# Antibody Fv variants against a Streptomyces acyl carrier protein

Target, acyl carrier protein from Streptomyces: MTVPTVPTREEIVAQLAEILHEVAGVVPAEVTEEKSLVEELDVDSLAMAEVIVVAEERFGIELPEEEMKDMRTVLDIVIRVEKRAAS

Starting Fv, numbered sequentially along each chain: VH: QVQLVQSGAEVKKPGASVKVSCKASGYTFTRSNINWVRQAPGQGLEWMGWINLFLGITNYAQKVQGRVTMTADTSTSTAYMDLRSLRSDDTAVYYCARTNFFSESPLSGRMDVWGQGTTVTVSS VL: DIVMTQTPLSLSVTPGQPASISCKSSQSLFYIPGISKLYWYLQKPGQPPQLLIYEASNRFSGVPDRFSGSGSGTDFTLKISRVEAEDVGIYYCMQRRRLRSTFGQGTKVEIK

A model of the two together, with the target as the first chain:
């Protein structure tokens, strides 16, 4: 019994866009992997913490607090999700 | 109607394995997590772990780490819990419970829908 | 592992009287400021558990308003303002601060 498909990067970005919308009011269509969370998507520091907590549950992965400074763009989160999905 | 329906009771000997199924209906299976919780006779609830159905990633309780495998089949909307190297103290009712992404709070950790339970008896 | 400790472990209540159950965690359940990842469940006799309270103080859909949750950080309370016969069962607190959950030992509530 296996999960039938590993999600594509596009599917991960889409899920993250839903999270950003629910938590921070970001317009999902504006979310692309190269976008800066703070500077371009206007996610403030409190909303960022909420995004990380929701993302941990929705992706089933750990996103350590000490790595938050390294999660500047949407891609930075996506890479971490992909790394955990591959292990 | 949202529903989780589990497989029937099992009787096993020490050292065997058991695989309990949990079939979901009435909602989007892959937009949820499935938790497994057990309850030994006369005892409290013990969380065993969960599977994330978007990525298939699992998180297990330390006590069962190494003996449990949680899987799912998205084509049948069914989650599975496989517990190996059974001991008499694994005798319990085993529940599945969902965490749904489509809730009023995005900060989900709640188990809002539970299966009916599956009794597993381990005896020599 | 975060240890959840409930008191009392058993409670016998006259119908219509209040009941109060304490739950304490071995470490803070804050992860986001102001939100405690603490949940209350009721297991009625012969039934699976059912969700009552999420995030310390929010009543789940369909839960009567005589149930209320309070507390934050490490100390939490479930109150039943007036216990009814249908409230009999075992009450559990549960934490989900991160990706792993732990339950308290349970509090059995009976009508005397």
């Amino acid at each position: 019994m296996t999960v039938p498909t590993v999600p594509t990067r596009e599917e991960i970005v889409a899920q993250l866009a839903e999270i950003l919308h629910e938590v921070a009011g970001v317009v999902p269509a504006e979310v692309t992997e190269e976008k800066s969370l703070v500077e371009e998507l206007d996610v403030d520091s409190l909303a960022m913490a909420e995004v990380i907590v929701v993302a941990e549950e929705r992706f089933g992965i750990e996103l350590p607090e000490e790595e938050m400074k390294d999660m500047r763009t949407v891609l930075d989160i996506v890479i971490r999700v992909e790394k955990r999905a591959a292990s | 109607q949202v529903q989780l329906v589990q497989s029937g009771a099992e009787v096993k000997k020490p050292g065997a394995s058991v695989k309990v199924s949990c079939k979901a209906s009435g909602y989007t299976f892959t937009r949820s997590n499935i938790n497994w919780v057990r309850q030994a006779p006369g005892q409290g609830l013990e969380w065993m772990g969960w599977i994330n159905l978007f990525l298939g990633i699992t998180n297990y309780a330390q006590k069962v780490q190494g003996r449990v495998t949680m899987t799912a089949d998205t084509s049948t909307s069914t989650a599975y819990m496989d517990l190996r190297s059974l001991r008499s103290d694994d005798t319990a009712v085993y529940y599945c419970a969902r965490t749904n992404f489509f809730s009023e709070s995005p900060l989900s950790g709640r188990m809002d829908v539970w299966g009916q339970g599956t009794t597993v008896t381990v005896s020599s | 592992d975060i240890v959840m400790t409930q008191t009392p472990l058993s409670l016998s209540v006259t119908p219509g009287q209040p009941a109060s159950i304490s739950c304490k965690s071995s470490q803070s359940l804050f992860y986001i400021p102001g939100i405690s990842k603490l949940y209350w469940y009721l297991q009625k006799p012969g039934q699976p558990p059912q969700l009552l309270i999420y995030e310390a103080s929010n009543r789940f859909s369909g839960v009567p308003d005589r149930f209320s949750g309070s507390g934050s950080g490490t100390d939490f309370t479930l109150k039943i303002s007036r216990v009814e016969a249908e409230d009999v069962g075992i009450y559990y607190c549960m934490q989900r601060r991160r990706l792993r959950s732990t339950f308290g030992q349970g509090t059995k509530v009976e009508i005397k």

All structures and changes in binding described here were predicted by computation, and none was checked by experiment.

## The heavy-chain loops and the target surface around E57

Heavy-chain I57N/F102Y was predicted to bind much more tightly than the starting design. In CDR-H2, isoleucine had rested against target G60 and R84. Asparagine kept the R84 contact and hydrogen-bonded to the backbone of target F59 and G60, where a helix gives way to a loop. In CDR-H3, F102 had made no steady contact, and tyrosine only grazed target Q15, E22 and R58. An amide suits exposed backbone, so N57 seemed the likelier contributor, although neither edit was tested alone. Both were carried forward.

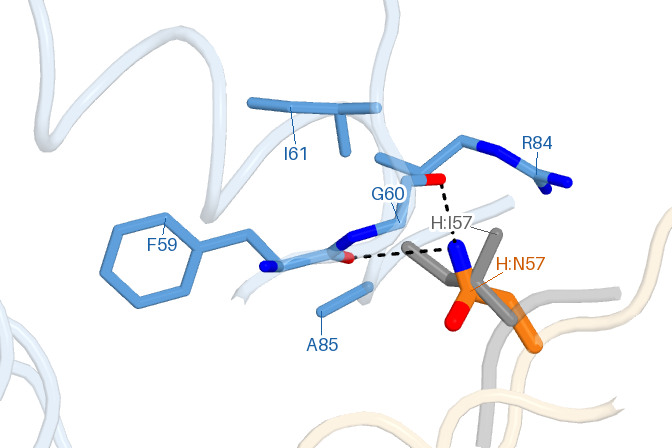
Heavy-chain I57N near target F59, G60 and R84, with the old side chain in gray, the new one in orange and target residues in blue. Here and below, any dashes link polar atoms that lie close in one sampled model; some don't hold up in repeat predictions, and the text doesn't count them.

With heavy-chain R31H/light-chain R96K, predicted binding was essentially unchanged from the best design so far, and the edits were dropped. The arginines had formed salt bridges with target E18 and E57, respectively, whereas their replacements hardly reached the target. New contacts, including a salt bridge from light-chain R98 to target E56, may have offset the losses.

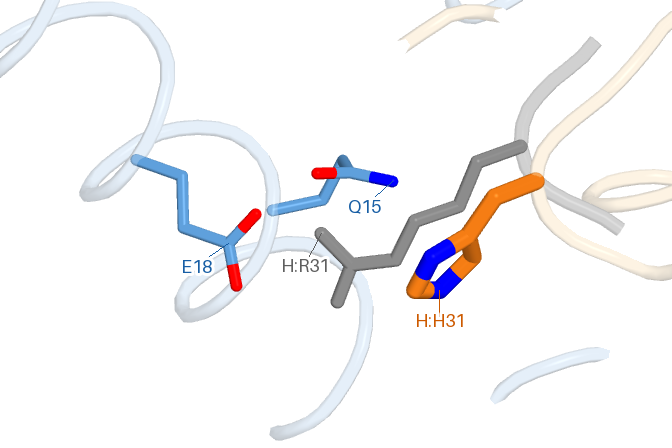
Heavy-chain R31H beside target Q15 and E18.

Heavy-chain N52H/light-chain Y31F was strongly disfavored by the calculation and was discarded. Histidine retained the asparagine's hydrogen bonds to the backbone of target E57 and R58, but nearby heavy-chain N33 lost its bonds to E57. In CDR-L1, phenylalanine stayed against target V53 and gave up the tyrosine's contact with E65. These changes did not readily explain so large a penalty, since the previous variant had also lost the N33 bonds.

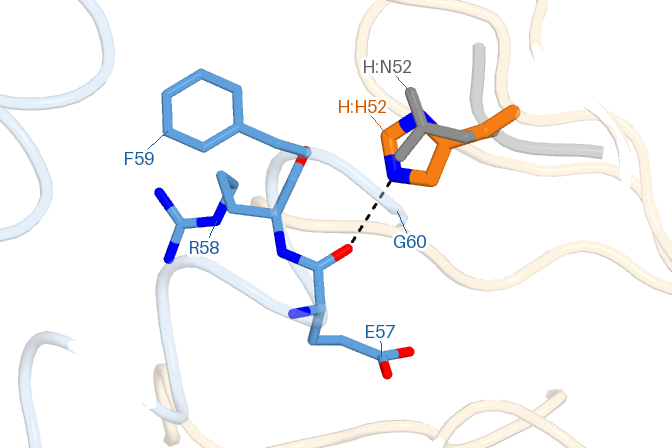
Heavy-chain N52H with target E57, R58, F59 and G60.

The heavy-chain N57R/light-chain R98K variant was predicted to bind much more weakly and was not kept. Arginine hydrogen-bonded to the backbone of target G60 and R84, abandoning the asparagine's bond to F59. In CDR-L3, lysine lost the salt bridge to target E65 and found no steady partner. The long arginine may have fitted the helix end less well than a short amide, but its effect could not be separated from the lysine's.

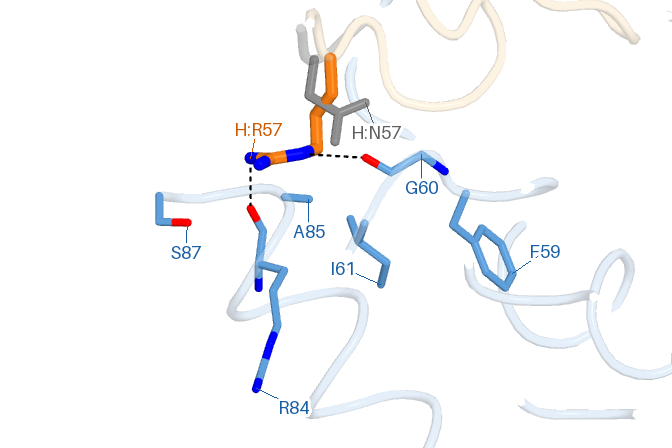
Heavy-chain N57R among target F59, G60, I61 and R84.

Heavy-chain N33D/Y102H was predicted to impair binding and was set aside. In CDR-H1, N33 had hydrogen-bonded to the side chain and backbone of target E57, and aspartate instead put a negative charge beside that glutamate. Histidine at 102 remained as peripheral as tyrosine had been, making charge repulsion the more plausible cause.

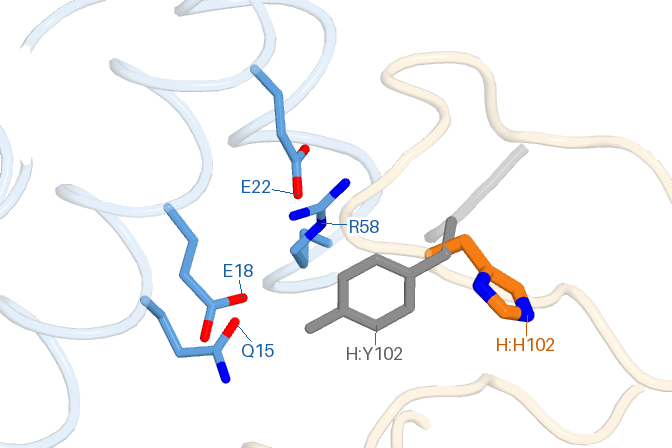
Heavy-chain Y102H near target Q15, E22 and R58.

## CDR-H3 and the target helix around V54

Heavy-chain P106I/light-chain R97K left predicted binding about the same and was not adopted. Isoleucine preserved the proline's contact with target V54 and also reached V23, while lysine lost the arginine's salt bridge to target E65. The added nonpolar contact and the lost charge pair may have cancelled.

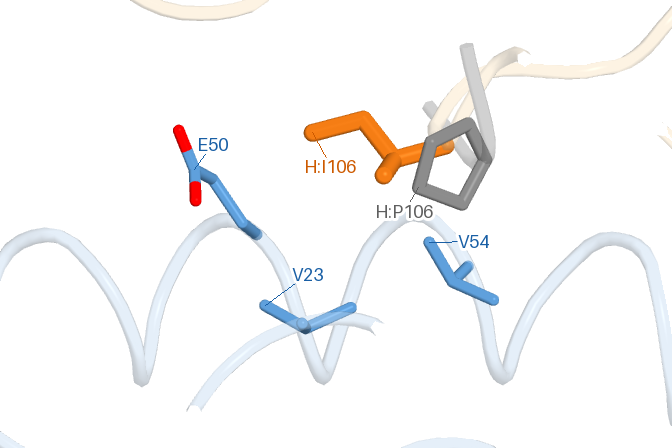
Heavy-chain P106I with target V23, E50 and V54.

The calculation was similarly indifferent to heavy-chain P106S/L107I, so the best design so far stood. Serine lost the contact with target V54, and isoleucine only brushed E50, where leucine had lain against E50 and V53. Together with the previous variant, this suggested that the exact packing of this part of CDR-H3 was not decisive.

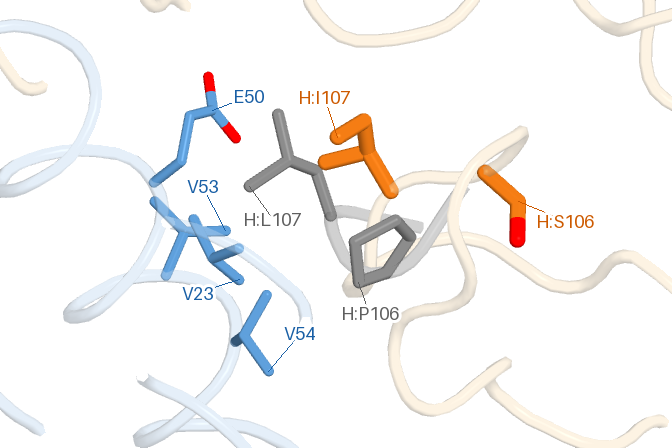
Heavy-chain P106S/L107I facing target V23, E50, V53 and V54.

## CDR-H2 at the target's N-terminus and CDR-L1 near target A49

Predicted binding was improved by heavy-chain F54W/L55G. Phenylalanine had sat against target P7, I12, Q15 and F59, and the larger tryptophan ring covered the same patch while extending to E11. Glycine gave up the leucine's packing against target P7, F59, V81 and R84, and framework residue heavy-chain D73 gained contacts with target M1 and T2. Removing the leucine may have made room for the indole, although the pair was only tested together. Both edits joined the best design so far.

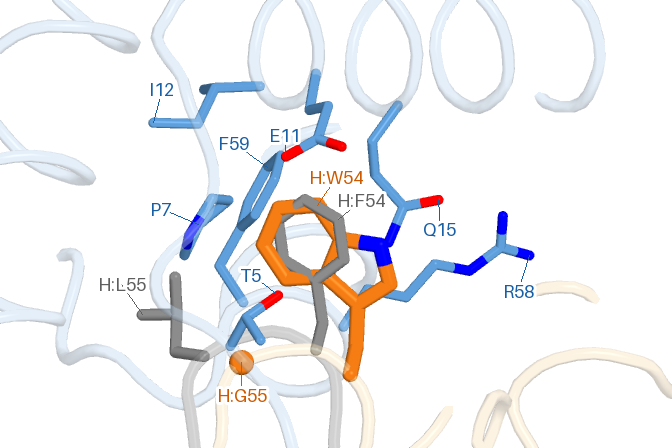
Heavy-chain F54W/L55G against target P7, E11, I12, Q15 and F59.

Light-chain F30Y/P33F was predicted to bind more weakly than this updated design and was dropped. Position 30 made no lasting contact with either side chain. Proline at 33 had only skimmed target L46, whereas phenylalanine lay against L46, A49 and E50. Elsewhere, heavy-chain N57 and S108 lost contact with target A85 and E57, respectively. The contacts gave no clear reason for the decline, but extra local packing had evidently not been enough.

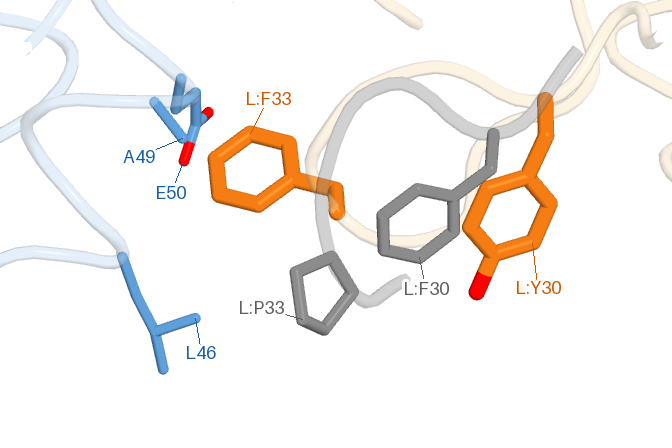
Light-chain F30Y/P33F with target L46, A49 and E50.

The calculation disfavored heavy-chain N33Y/G56W, and neither edit was retained. Tyrosine kept a hydrogen bond to the backbone of target E57 but lost the one to its side chain. Tryptophan spread over target P4, P7, V81 and A85, where glycine had scarcely met P4. Heavy-chain W54 meanwhile lost its contact with P7, suggesting that the large rings competed for the same surface.

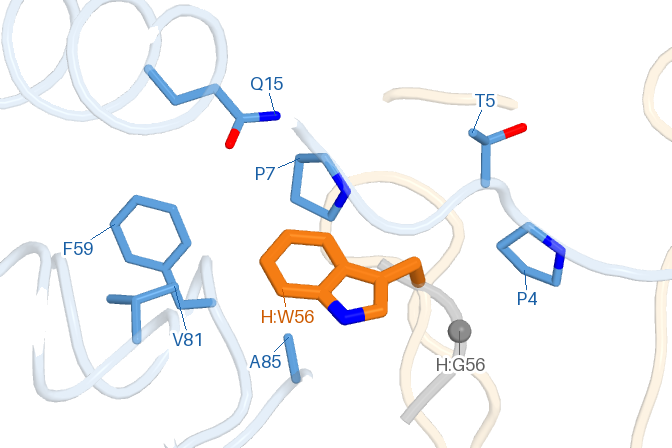
Heavy-chain G56W among target P4, P7, V81 and A85.

Heavy-chain W54I/light-chain F30Y reduced predicted binding and was discarded. Isoleucine touched target R58 and left the whole patch that tryptophan had covered. Because light-chain position 30 again had no steady target contact, the loss of the broad aromatic surface was the likelier explanation.

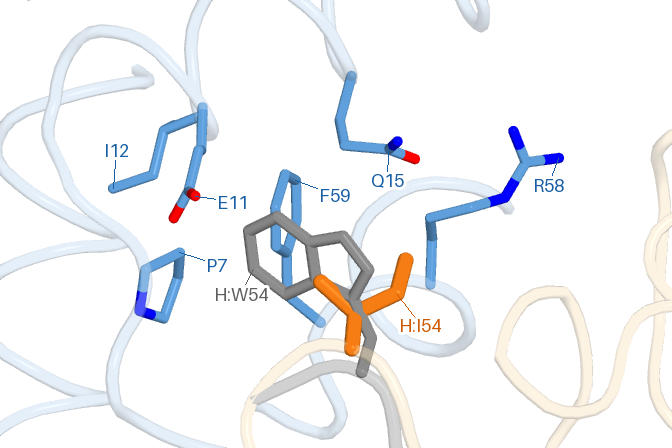
Heavy-chain W54I with target P7, E11, I12, Q15, R58 and F59.

Much weaker binding was predicted for heavy-chain L53I/light-chain I32Y, which was not kept. Tyrosine added target L46 to the isoleucine's contact with A49, while heavy-chain position 53 lost only a glancing contact with target P4. However, heavy-chain D73 and T74 lost their hydrogen bonds to the backbone of target T2. The penalty may therefore have arisen indirectly, through a poorer fit of the target's N-terminus against the framework.

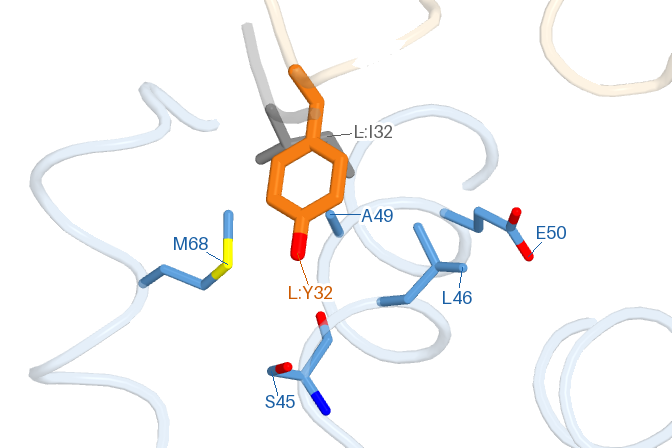
Light-chain I32Y beside target L46, A49 and E50.

Heavy-chain L53W/light-chain Y31V was also predicted to impair binding greatly and was set aside. Tryptophan, like leucine, made only marginal contact with target P4. Tyrosine had rested on target V53 and E65 and hydrogen-bonded to the backbone of L63, whereas valine just reached V53. Framework hydrogen bonds to target T2 disappeared again, so either site could have been responsible.

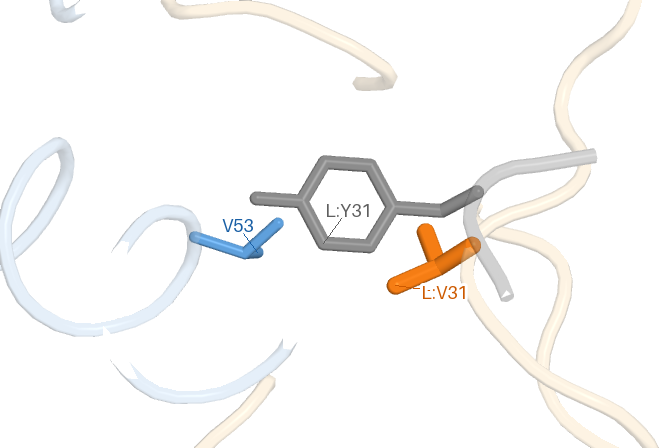
Light-chain Y31V near target V53, with the old binder laid onto the new pose.

## The target's acidic stretch from E56 to E66

Predicted binding was sharply reduced by heavy-chain G109L/light-chain R98N, and the edits were dropped. In CDR-H3, leucine pressed against target V53 and E57, where glycine had hardly touched E57. Asparagine only grazed target E62, losing the arginine's contact with P64 and its salt bridges to E65 and E66. The binding pose shifted, and heavy-chain W50 and N52 lost their packing against target G60. Added bulk, lost positive charge or both may have driven the change.

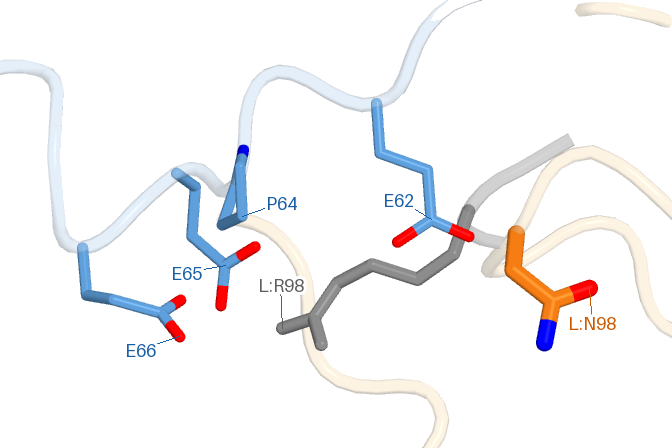
Light-chain R98N with target E62, P64, E65 and E66.

Heavy-chain N33S/light-chain Y31P made no appreciable difference to predicted binding and was not carried forward. Serine lost the asparagine's hydrogen bonds to target E57, and proline kept only V53 among the tyrosine's partners. Heavy-chain Y102 gained hydrogen bonds to target Q15 and E18, which may have compensated. Light-chain Y31 was thus replaceable in this setting, a caution against blaming the earlier penalties on its loss alone.

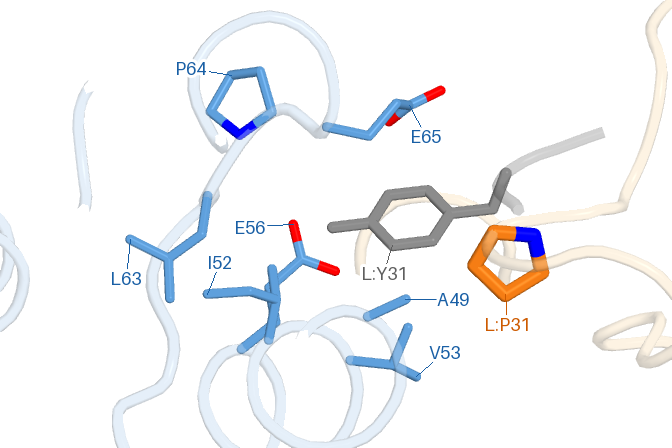
Light-chain Y31P near target V53, E56, L63 and E65.

Heavy-chain N33K/light-chain R98K was favored by the calculation, and both edits were kept. Heavy-chain K33 retained the hydrogen bond to the backbone of target E57, lay along that residue and formed a salt bridge with it. Light-chain K98 exchanged the arginine's contacts with target P64, E65 and E66 for a salt bridge to E56. A benefit from positive charge beside E57 would fit the disfavored aspartate variant at position 33. R98K had also appeared in a strongly disfavored variant, but neither edit was isolated.

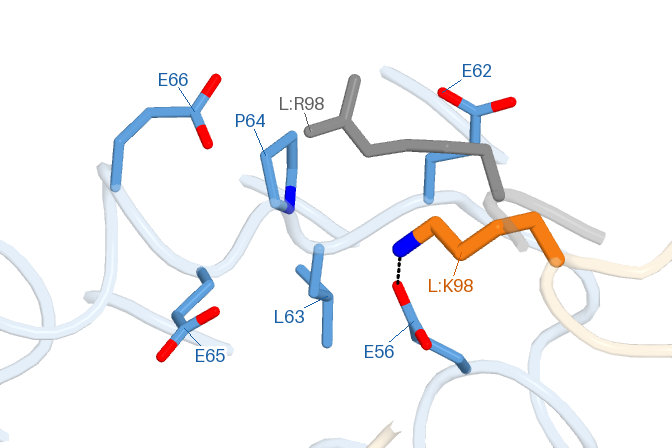
Light-chain R98K with target E56, P64, E65 and E66.

## The whole interface

The best design overall carried heavy-chain N33K/F54W/L55G/I57N/F102Y and light-chain R98K. It was predicted to bind much more tightly than the starting Fv, and its interface was modelled with confidence.

Final sequence: VH: QVQLVQSGAEVKKPGASVKVSCKASGYTFTRSKINWVRQAPGQGLEWMGWINLWGGNTNYAQKVQGRVTMTADTSTSTAYMDLRSLRSDDTAVYYCARTNFYSESPLSGRMDVWGQGTTVTVSS VL: DIVMTQTPLSLSVTPGQPASISCKSSQSLFYIPGISKLYWYLQKPGQPPQLLIYEASNRFSGVPDRFSGSGSGTDFTLKISRVEAEDVGIYYCMQRRKLRSTFGQGTKVEIK

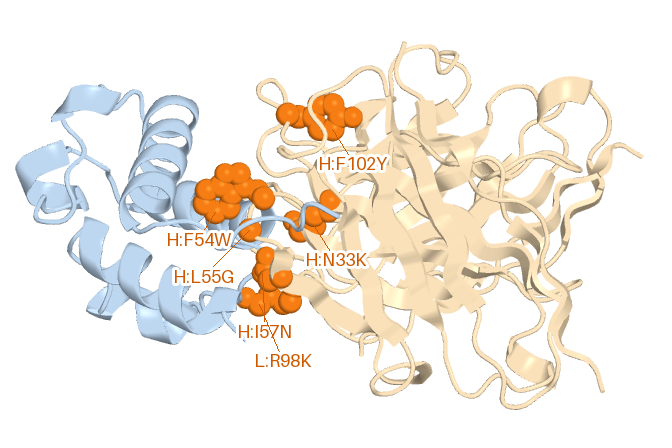
The final complex, with the target in pale blue, the binder in pale orange and the side chains that differ from the start as orange spheres.

The predictions favored a binder that met each part of this target with matching chemistry. At heavy-chain 54, that meant a broad aromatic ring over the patch formed by target P7, I12 and F59, paired with glycine at 55. At heavy-chain 57, it meant a short amide bonding to the backbone of target F59 and G60, alongside the original heavy-chain N52. Positive side chains faced the acidic helix, with heavy-chain K33 and light-chain K37 and R96 around target E57, and light-chain K98 at E56. Because the edits came in pairs, these individual preferences remained inferences.

Nonpolar contacts from heavy-chain 106 and 107 and light-chain 31 to 33 covered the target helix from L46 to V54 and tolerated some substitution, while heavy-chain framework residues 72 to 74 held the target's N-terminus. The predictions disfavored variants with an acid beside target E57, a smaller aliphatic residue at heavy-chain 54, or replacements for heavy-chain N52, L53 or N57. They also disfavored variants with added bulk at heavy-chain 56 or 109 or light-chain 32 or 33, even though each larger side chain touched more of the target.